The target is a tyrosine-specific protein phosphatase domain-containing protein from the Parcubacteria group, and the sequence used may represent one domain of it. All structures and outcomes below are computed, with each mutation assessed from how a predicted complex scores at its interface, and nothing is measured.

Target sequence: MLQPLISLICEKLYLGNAAAATDKDIINRYAIKKIFSVTDNWKHRPDERFCADLEIEQKILPISDEPFTGYDKVLVENIFPWIKKGLEAERGVLIHCAAGASRSPSATMAYLVWSGMVSPEDSIVMVLVAHPCAAPDIGVLKSFFKTINSDIPDIDMVEKIFKKRRNQMWWKFLINL

Starting binder sequence: MRREFTEEDYYFYEMIELLIKVLERVARRVRRAARAGNYKRAGEFFRLYVVVLRIMQRKIWEHSQ

Structure prediction before any mutation:
């Protein structure tokens, strides 16, 4: 059954896709009040009216699913502190992109490391296990980790173990052979 | 015999081992913060520890189905 629109990563911090970010029932169910939209496509994120109606604060990193540069001030000085403040105030925070498979998992890993919660290796383990459809583009992942001035861990070792389990439907296909 | 050890079991045990290592490292962060008198930070790490435990519990439940 294909329903992993949104996953809990740590207390009040959620990782999801565009469907989760634009679904009023999901937003209300998880009491999400802050949305970090990691996409350059307005069709893949809630618009101003949706956010105003639900009293949601939104910040946008307008990137595609490709390596990027030039967002270190935005991420490190604005967006990540804003996320941290939301979590400290026990407000739900959603990090999402279009599919929830690359940009938003990478951003979530970077946030966890930037906030000092876990090492780079552990951020990857936590996200891949909590959000099985996560399959980050390596270049995008590197771009986020460079932005927070962090070394890239040995992602090949971690990905080898979880590669076949990134998608719940894909996982079920493999275990039923 | 109702159940045999499978490739899926192998990957499950490797995943569990990785999660246990995460728990150990987060627990050390709780201890370090508490020893430094930073109880707010220790609480943040403890809540993270609880989330990782919940993830592991869920994965164990799913595998046992």

The starting design is a 65-residue minibinder that meets the target with two helices. On helix 1, Met15 and Leu19 rest against target Val129, Val22 contacts Asp122, Val125 and Met126, and Arg25 forms a salt bridge with Asp122. Binder Arg29 reaches the target loop from Gly116 to Val118.

On helix 2, Arg41 hydrogen-bonds to the backbone of target Ser115 and Gly116, while Phe45, Leu48 and Val52 cover the area around Met117 and Met126. Binder Arg47 and Val51 lie against target Glu11 and Cys10, respectively, and Lys59 hydrogen-bonds to the backbone of Val129.

## Trial 1: L19N

With L19N, the modelled interaction gets much weaker. Binder Leu19 lies on helix 1 against target Val129, whereas the asparagine variant cannot be placed reliably on the target. A polar amide is probably a poor partner for valine, which offers no side-chain hydrogen bonds to repay the loss of water. The starting design remains the incumbent, the best design so far.

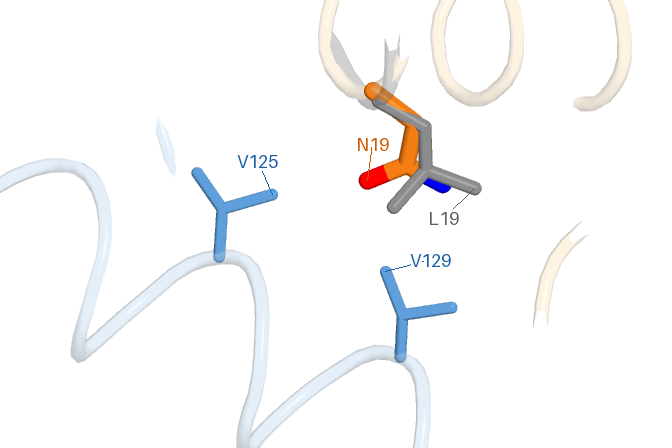
L19N laid onto the earlier design's pose, with the old side chain in gray, the new one in orange and target Val125 and Val129 in blue. In every panel, a dashed line is a polar contact in that particular model; the text goes by what most predictions agree on, which may be fewer bonds.

## Trial 2: R32E

R32E is superior by the score and is carried forward. Neither arginine nor glutamate at this helix 1 position holds a steady contact with the target. Elsewhere, binder Tyr11 gains contact with target Lys164, and binder Arg29 draws away from Met117. The charge reversal may act indirectly on an arginine-rich helix, but the contacts do not explain the gain.

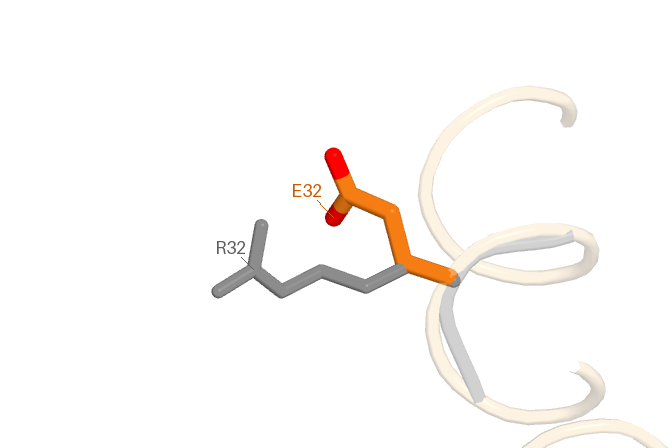
R32E, with no target residue close enough to be drawn.

## Trial 3: R47K/K59W

The pair R47K/K59W is far inferior by the score. In the incumbent, Arg47 on helix 2 forms a salt bridge with target Glu11, and Lys59 meets Val129 near the like charge of Arg165. The variant has no dependable binding geometry. Lysine keeps the charge at 47 with less reach, and tryptophan adds considerable bulk at 59, but their effects cannot be separated.

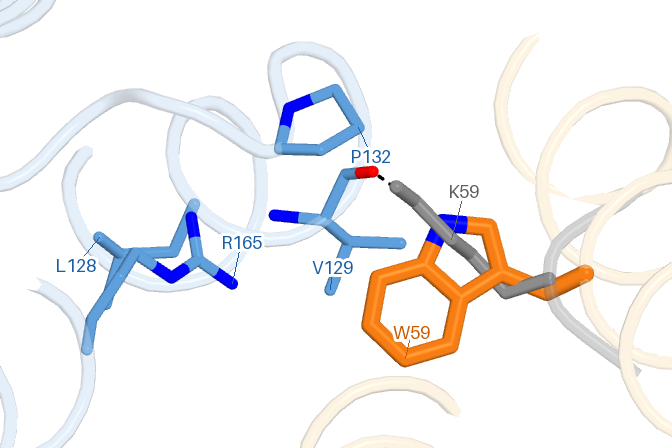
K59W beside target Leu128, Val129, Pro132 and Arg165.

## Trial 4: M15Q/E44K

The modelled interaction gets weaker under M15Q/E44K. Binder Met15 lies against target Val129, whereas Gln15 only grazes Arg165. On helix 2, Lys44 removes the like-charge pairing of Glu44 with target Glu88 but merely brushes Ser115. Binder Arg41 also loses both backbone hydrogen bonds, and Leu48 loses Met126. Reduced nonpolar contact and a disturbed helix 2 are both plausible causes, and neither mutation is kept.

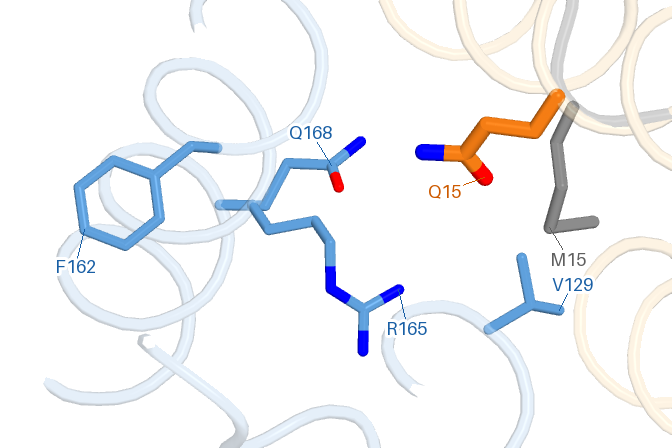
M15Q with target Val129, Phe162, Arg165 and Gln168.

## Trial 5: F45E

F45E leaves the modelled interaction much weaker. The ring of binder Phe45 sits against target Met117, and with glutamate in its place the prediction no longer settles on a pose. Methionine suits an aromatic neighbor, so the likely cost is the loss of the ring, perhaps compounded by a charge on a nonpolar surface.

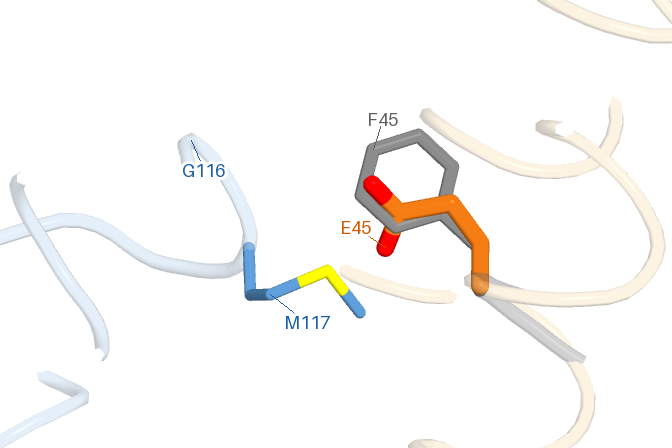
F45E laid onto the earlier design's pose, next to target Gly116 and Met117.

## Trial 6: K59L

By the score, K59L is inferior to the incumbent. Binder Lys59 both lies against target Val129 and hydrogen-bonds to its backbone, while Leu59 makes only marginal contact. Leucine removes the like charge near target Arg165, yet it apparently supplies too little packing to make up for what the lysine provides.

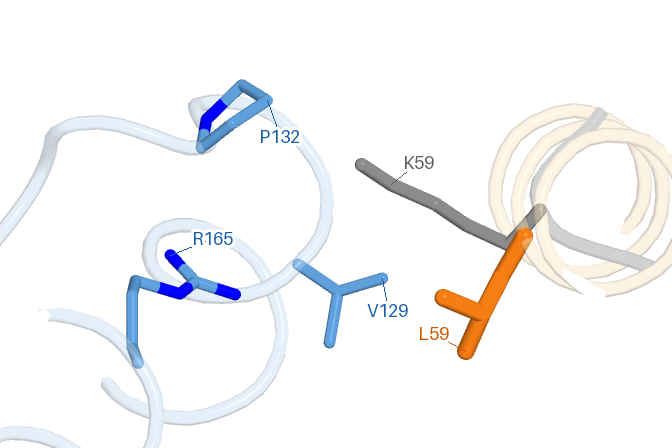
K59L near target Val129, Pro132 and Arg165.

## Trial 7: L48S

L48S gives a weaker modelled interaction. Leu48, on binder helix 2, spans target Met117 and Met126. Serine retains Met117 and adds a hydrogen bond to its backbone, but it does not reach Met126. The binder shifts, and its Glu14 gains a salt bridge with target Lys164. Binder Tyr11, Val22 and Arg41 lose their contacts with Lys164, Met126 and Ser115, respectively. The new polar contacts seem insufficient to replace a leucine that fits both methionines.

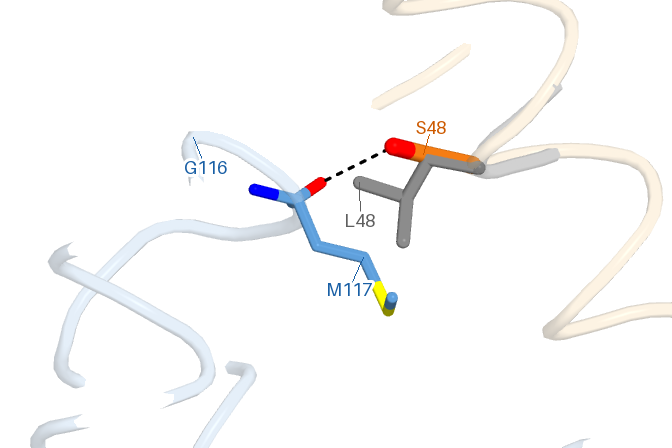
L48S with target Gly116 and Met117, the old binder laid onto the new pose.

## Trial 8: E14A/R47L

Together, E14A/R47L make the design far inferior by the score. Binder Glu14 contacts target Ile161 from helix 1, and the shorter alanine finds no steady partner. Leu47 scarcely reaches target Glu11 and cannot form the salt bridge that Arg47 makes. Contact is thus lost on both helices, and either loss could account for the decline.

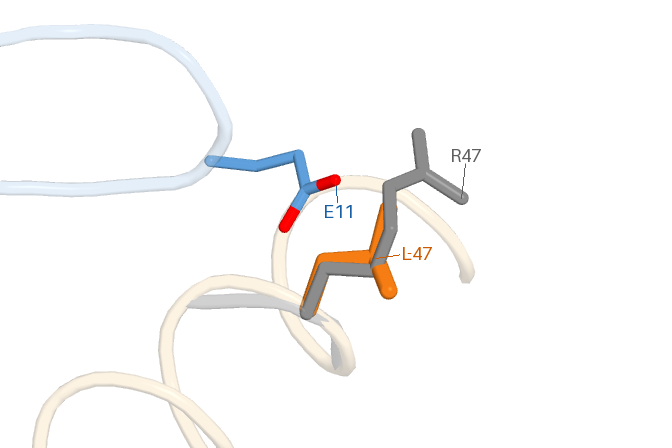
R47L beside target Glu11.

## Trial 9: R25L

The modelled interaction becomes much weaker with R25L. Binder Arg25 lies along target Asp122 and pairs with its carboxylate, whereas the leucine variant has no well-defined placement. Leucine offers neither charge nor hydrogen-bond donors, which suggests that this salt bridge helps to locate helix 1.

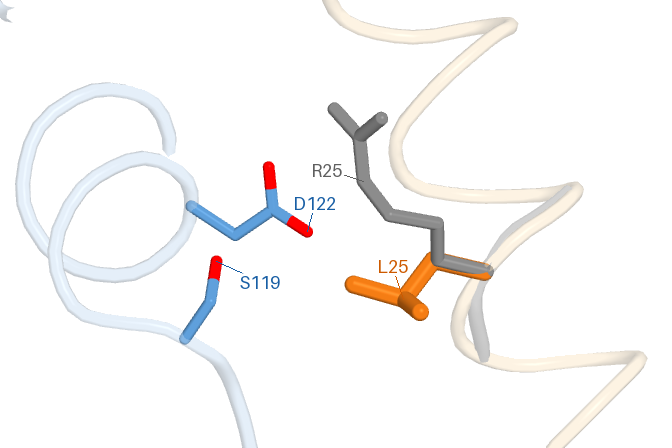
R25L laid onto the earlier design's pose, with target Ser119 and Asp122.

## Trial 10: E8S

E8S proves inferior by the score. In the incumbent, Glu8 near the start of helix 1 forms a salt bridge with target Lys172, while serine holds no lasting contact. The loss of a negative charge facing that lysine is the simplest explanation.

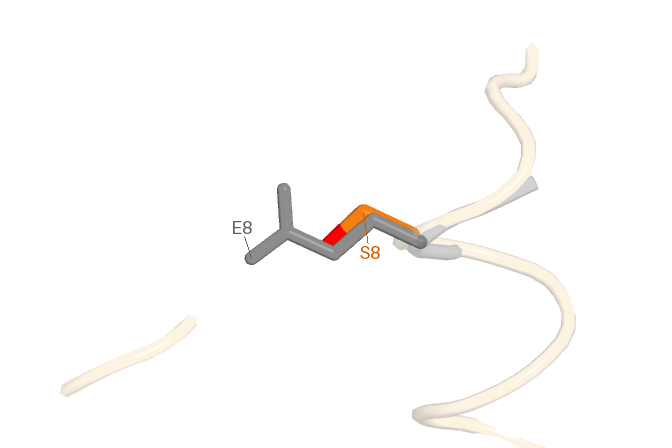
E8S with the old binder laid onto the new pose and no target residue near enough to be drawn.

## Trial 11: R41P/K59I

For R41P/K59I, the modelled interaction is much weaker. Binder Arg41 donates hydrogen bonds to the backbone of target Ser115 and Gly116, despite the nearby positive Lys84, and Lys59 donates one to Val129. The variant's position on the target is uncertain. Neither new side chain can supply these bonds, and proline may also distort helix 2, so there are several possible causes.

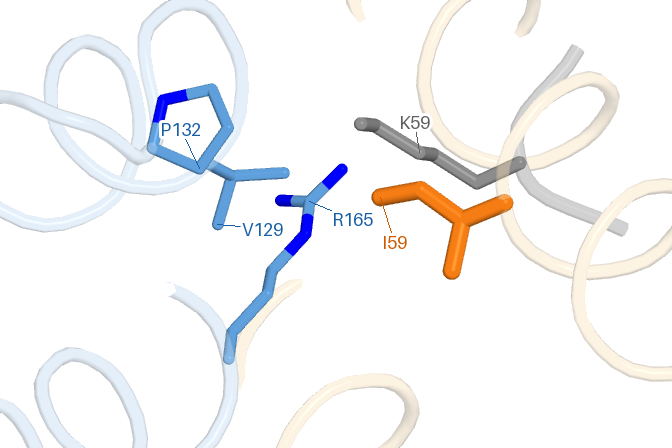
K59I with target Val129, Pro132 and Arg165.

## Trial 12: R29W/V51W

The score ranks R29W/V51W as far inferior. In the incumbent, binder Arg29 only skims target Gly116, Met117 and Ser119, while Val51 sits against Leu8 and Cys10 on a target strand. No credible complex emerges with the two tryptophans. A broad, rigid ring may fit poorly at either site, but the trial does not show which.

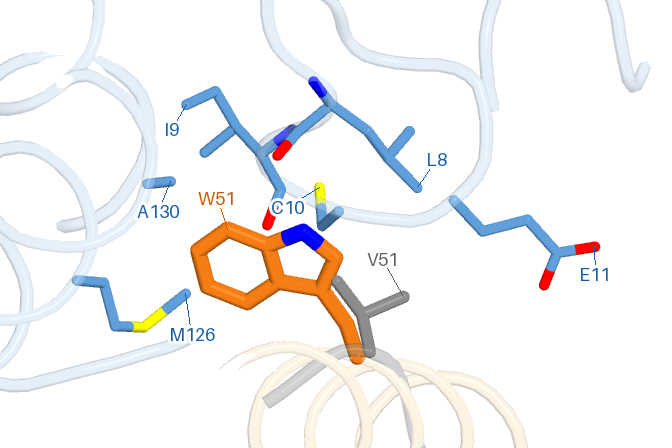
V51W laid onto the earlier design's pose, among target Leu8, Ile9, Cys10, Glu11, Met126 and Ala130.

## Trial 13: F45V

F45V makes the modelled interaction much weaker. Binder Phe45 again gives up its place against target Met117, and the variant docks unreliably. Because valine is nonpolar, the charge in F45E is unlikely to be the whole explanation for that earlier result. Both trials suggest that the position needs the reach and broad face of the ring.

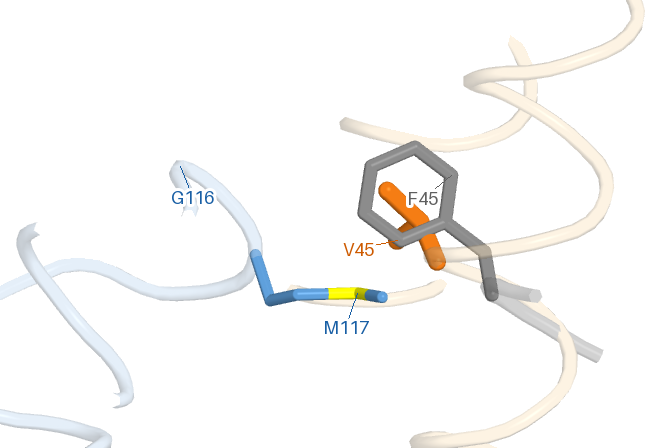
F45V beside target Gly116 and Met117.

## Trial 14: V51R/K59F

With V51R/K59F, the modelled interaction gets stronger, and the variant becomes the incumbent. Binder Arg51 keeps the contacts of valine with target Leu8 and Cys10, adds Ile9, and hydrogen-bonds to the backbone of Leu8 and Ile9. Its flexible chain and polar tip seem well matched to a strand with available carbonyls.

Binder Phe59 gives up the hydrogen bond to target Val129 and removes the like charge near Arg165, but it maintains the packing against Val129 that leucine largely lost. Elsewhere, binder Tyr11 gains a hydrogen bond to Arg165, Leu19 gains Val125, and Arg47 lies less closely against Glu11. Neither mutation is tested alone, so the credit belongs to the pair.

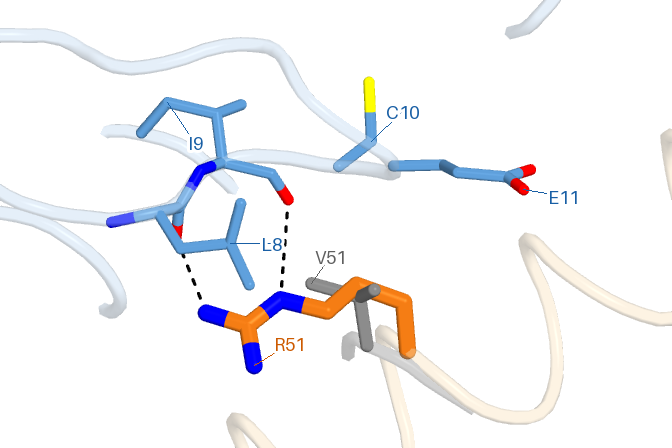
V51R with target Leu8, Ile9, Cys10 and Glu11.

## Trial 15: R25K/L48V

R25K/L48V is far inferior to the new incumbent by the score. Binder Arg25 pairs with target Asp122 and Leu48 spans Met117 and Met126, but the variant yields no trustworthy pose. Both mutations preserve the general chemistry while shortening the side chain. Reach and shape may therefore matter at one or both sites, consistent with R25L and L48S.

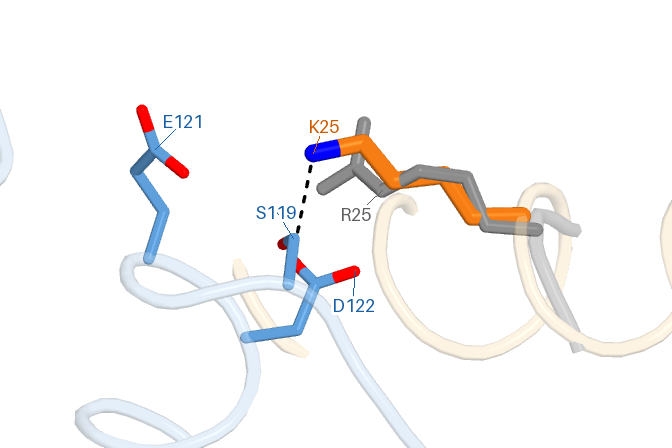
R25K near target Ser119, Glu121 and Asp122.

## Trial 16: E7Q/L19F

A much weaker modelled interaction follows E7Q/L19F. Binder Glu7 has only a glancing contact with target Lys164, while Leu19 now fits against both Val125 and Val129. The variant's placement is unresolved. Given L19N, a close requirement for leucine's size and nonpolar character is plausible, although the lost charge at position 7 may also contribute.

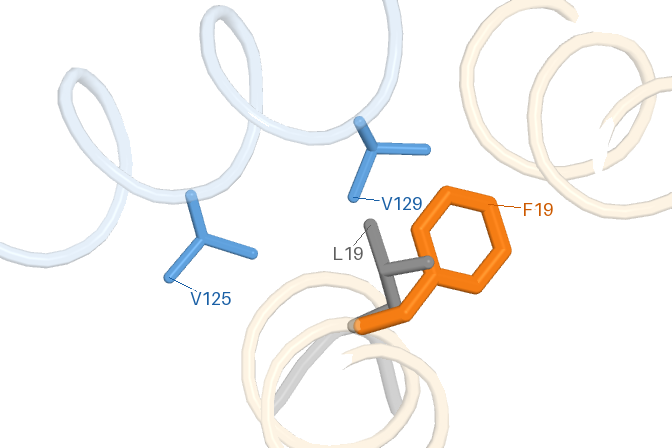
L19F with target Val125 and Val129.

## Trial 17: E8D

E8D is superior by the score and is retained. In the current incumbent, binder Glu8 no longer holds a steady target contact. Asp8 forms a salt bridge with target Lys172, hydrogen-bonds to Gln168, and lies against Gln168 and Trp171. Binder Tyr11 also gains contact with Gln168, and Glu14 forms a salt bridge with Lys164. Taken with E8S, this suggests that the site favors a negative charge, which the shorter aspartate positions better in this design.

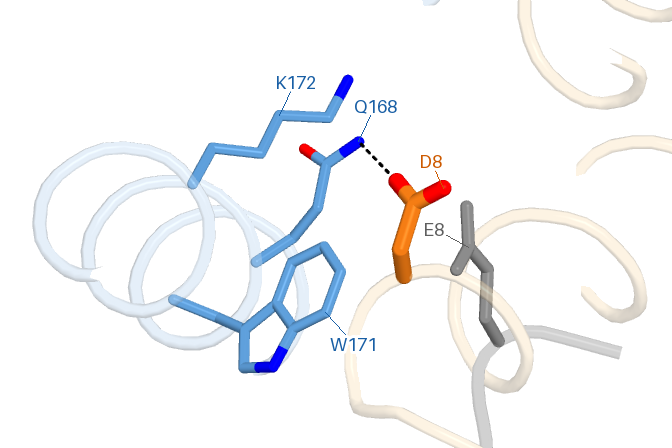
E8D with target Gln168, Trp171 and Lys172.

## Final design

The best design overall carries E8D/R32E/V51R/K59F. It is far superior to the starting design by the score, and its interface is predicted with confidence.

Final binder sequence: MRREFTEDDYYFYEMIELLIKVLERVARRVREAARAGNYKRAGEFFRLYVRVLRIMQRFIWEHSQ

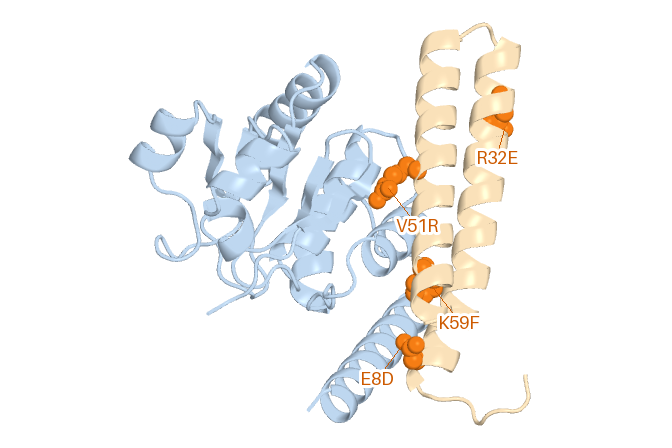
The whole final complex, with the target in pale blue, the binder in pale orange and the side chains that differ from the start as orange spheres.

## What the target favors

The predictions favor a nonpolar center over target Met117, Val125, Met126 and Val129. Single mutations support leucine at binder positions 19 and 48 and phenylalanine at 45. Binder Met15, Leu18, Val22, Val52 and Ile55 complete this surface, although none is tested alone.

Around that center, the predictions favor matched polar partners. The clearest are binder Arg25 against target Asp122 and a short acid at position 8 against Gln168 and Lys172. The final model also pairs binder Glu14 with Lys164, Arg47 with Glu11 and Arg41 with the Gly116 backbone, but these are changed only in combinations. Arg51 at the target strand and Phe59 against Val129 are favored as a pair, and Glu32 helps without an evident contact.

The changes to avoid, by these predictions, are polar or smaller side chains in the nonpolar center and removal of the charges at positions 8 and 25. Added bulk also warrants caution, since every combination that introduces tryptophan or proline, or enlarges Leu19, is predicted to bind much more weakly.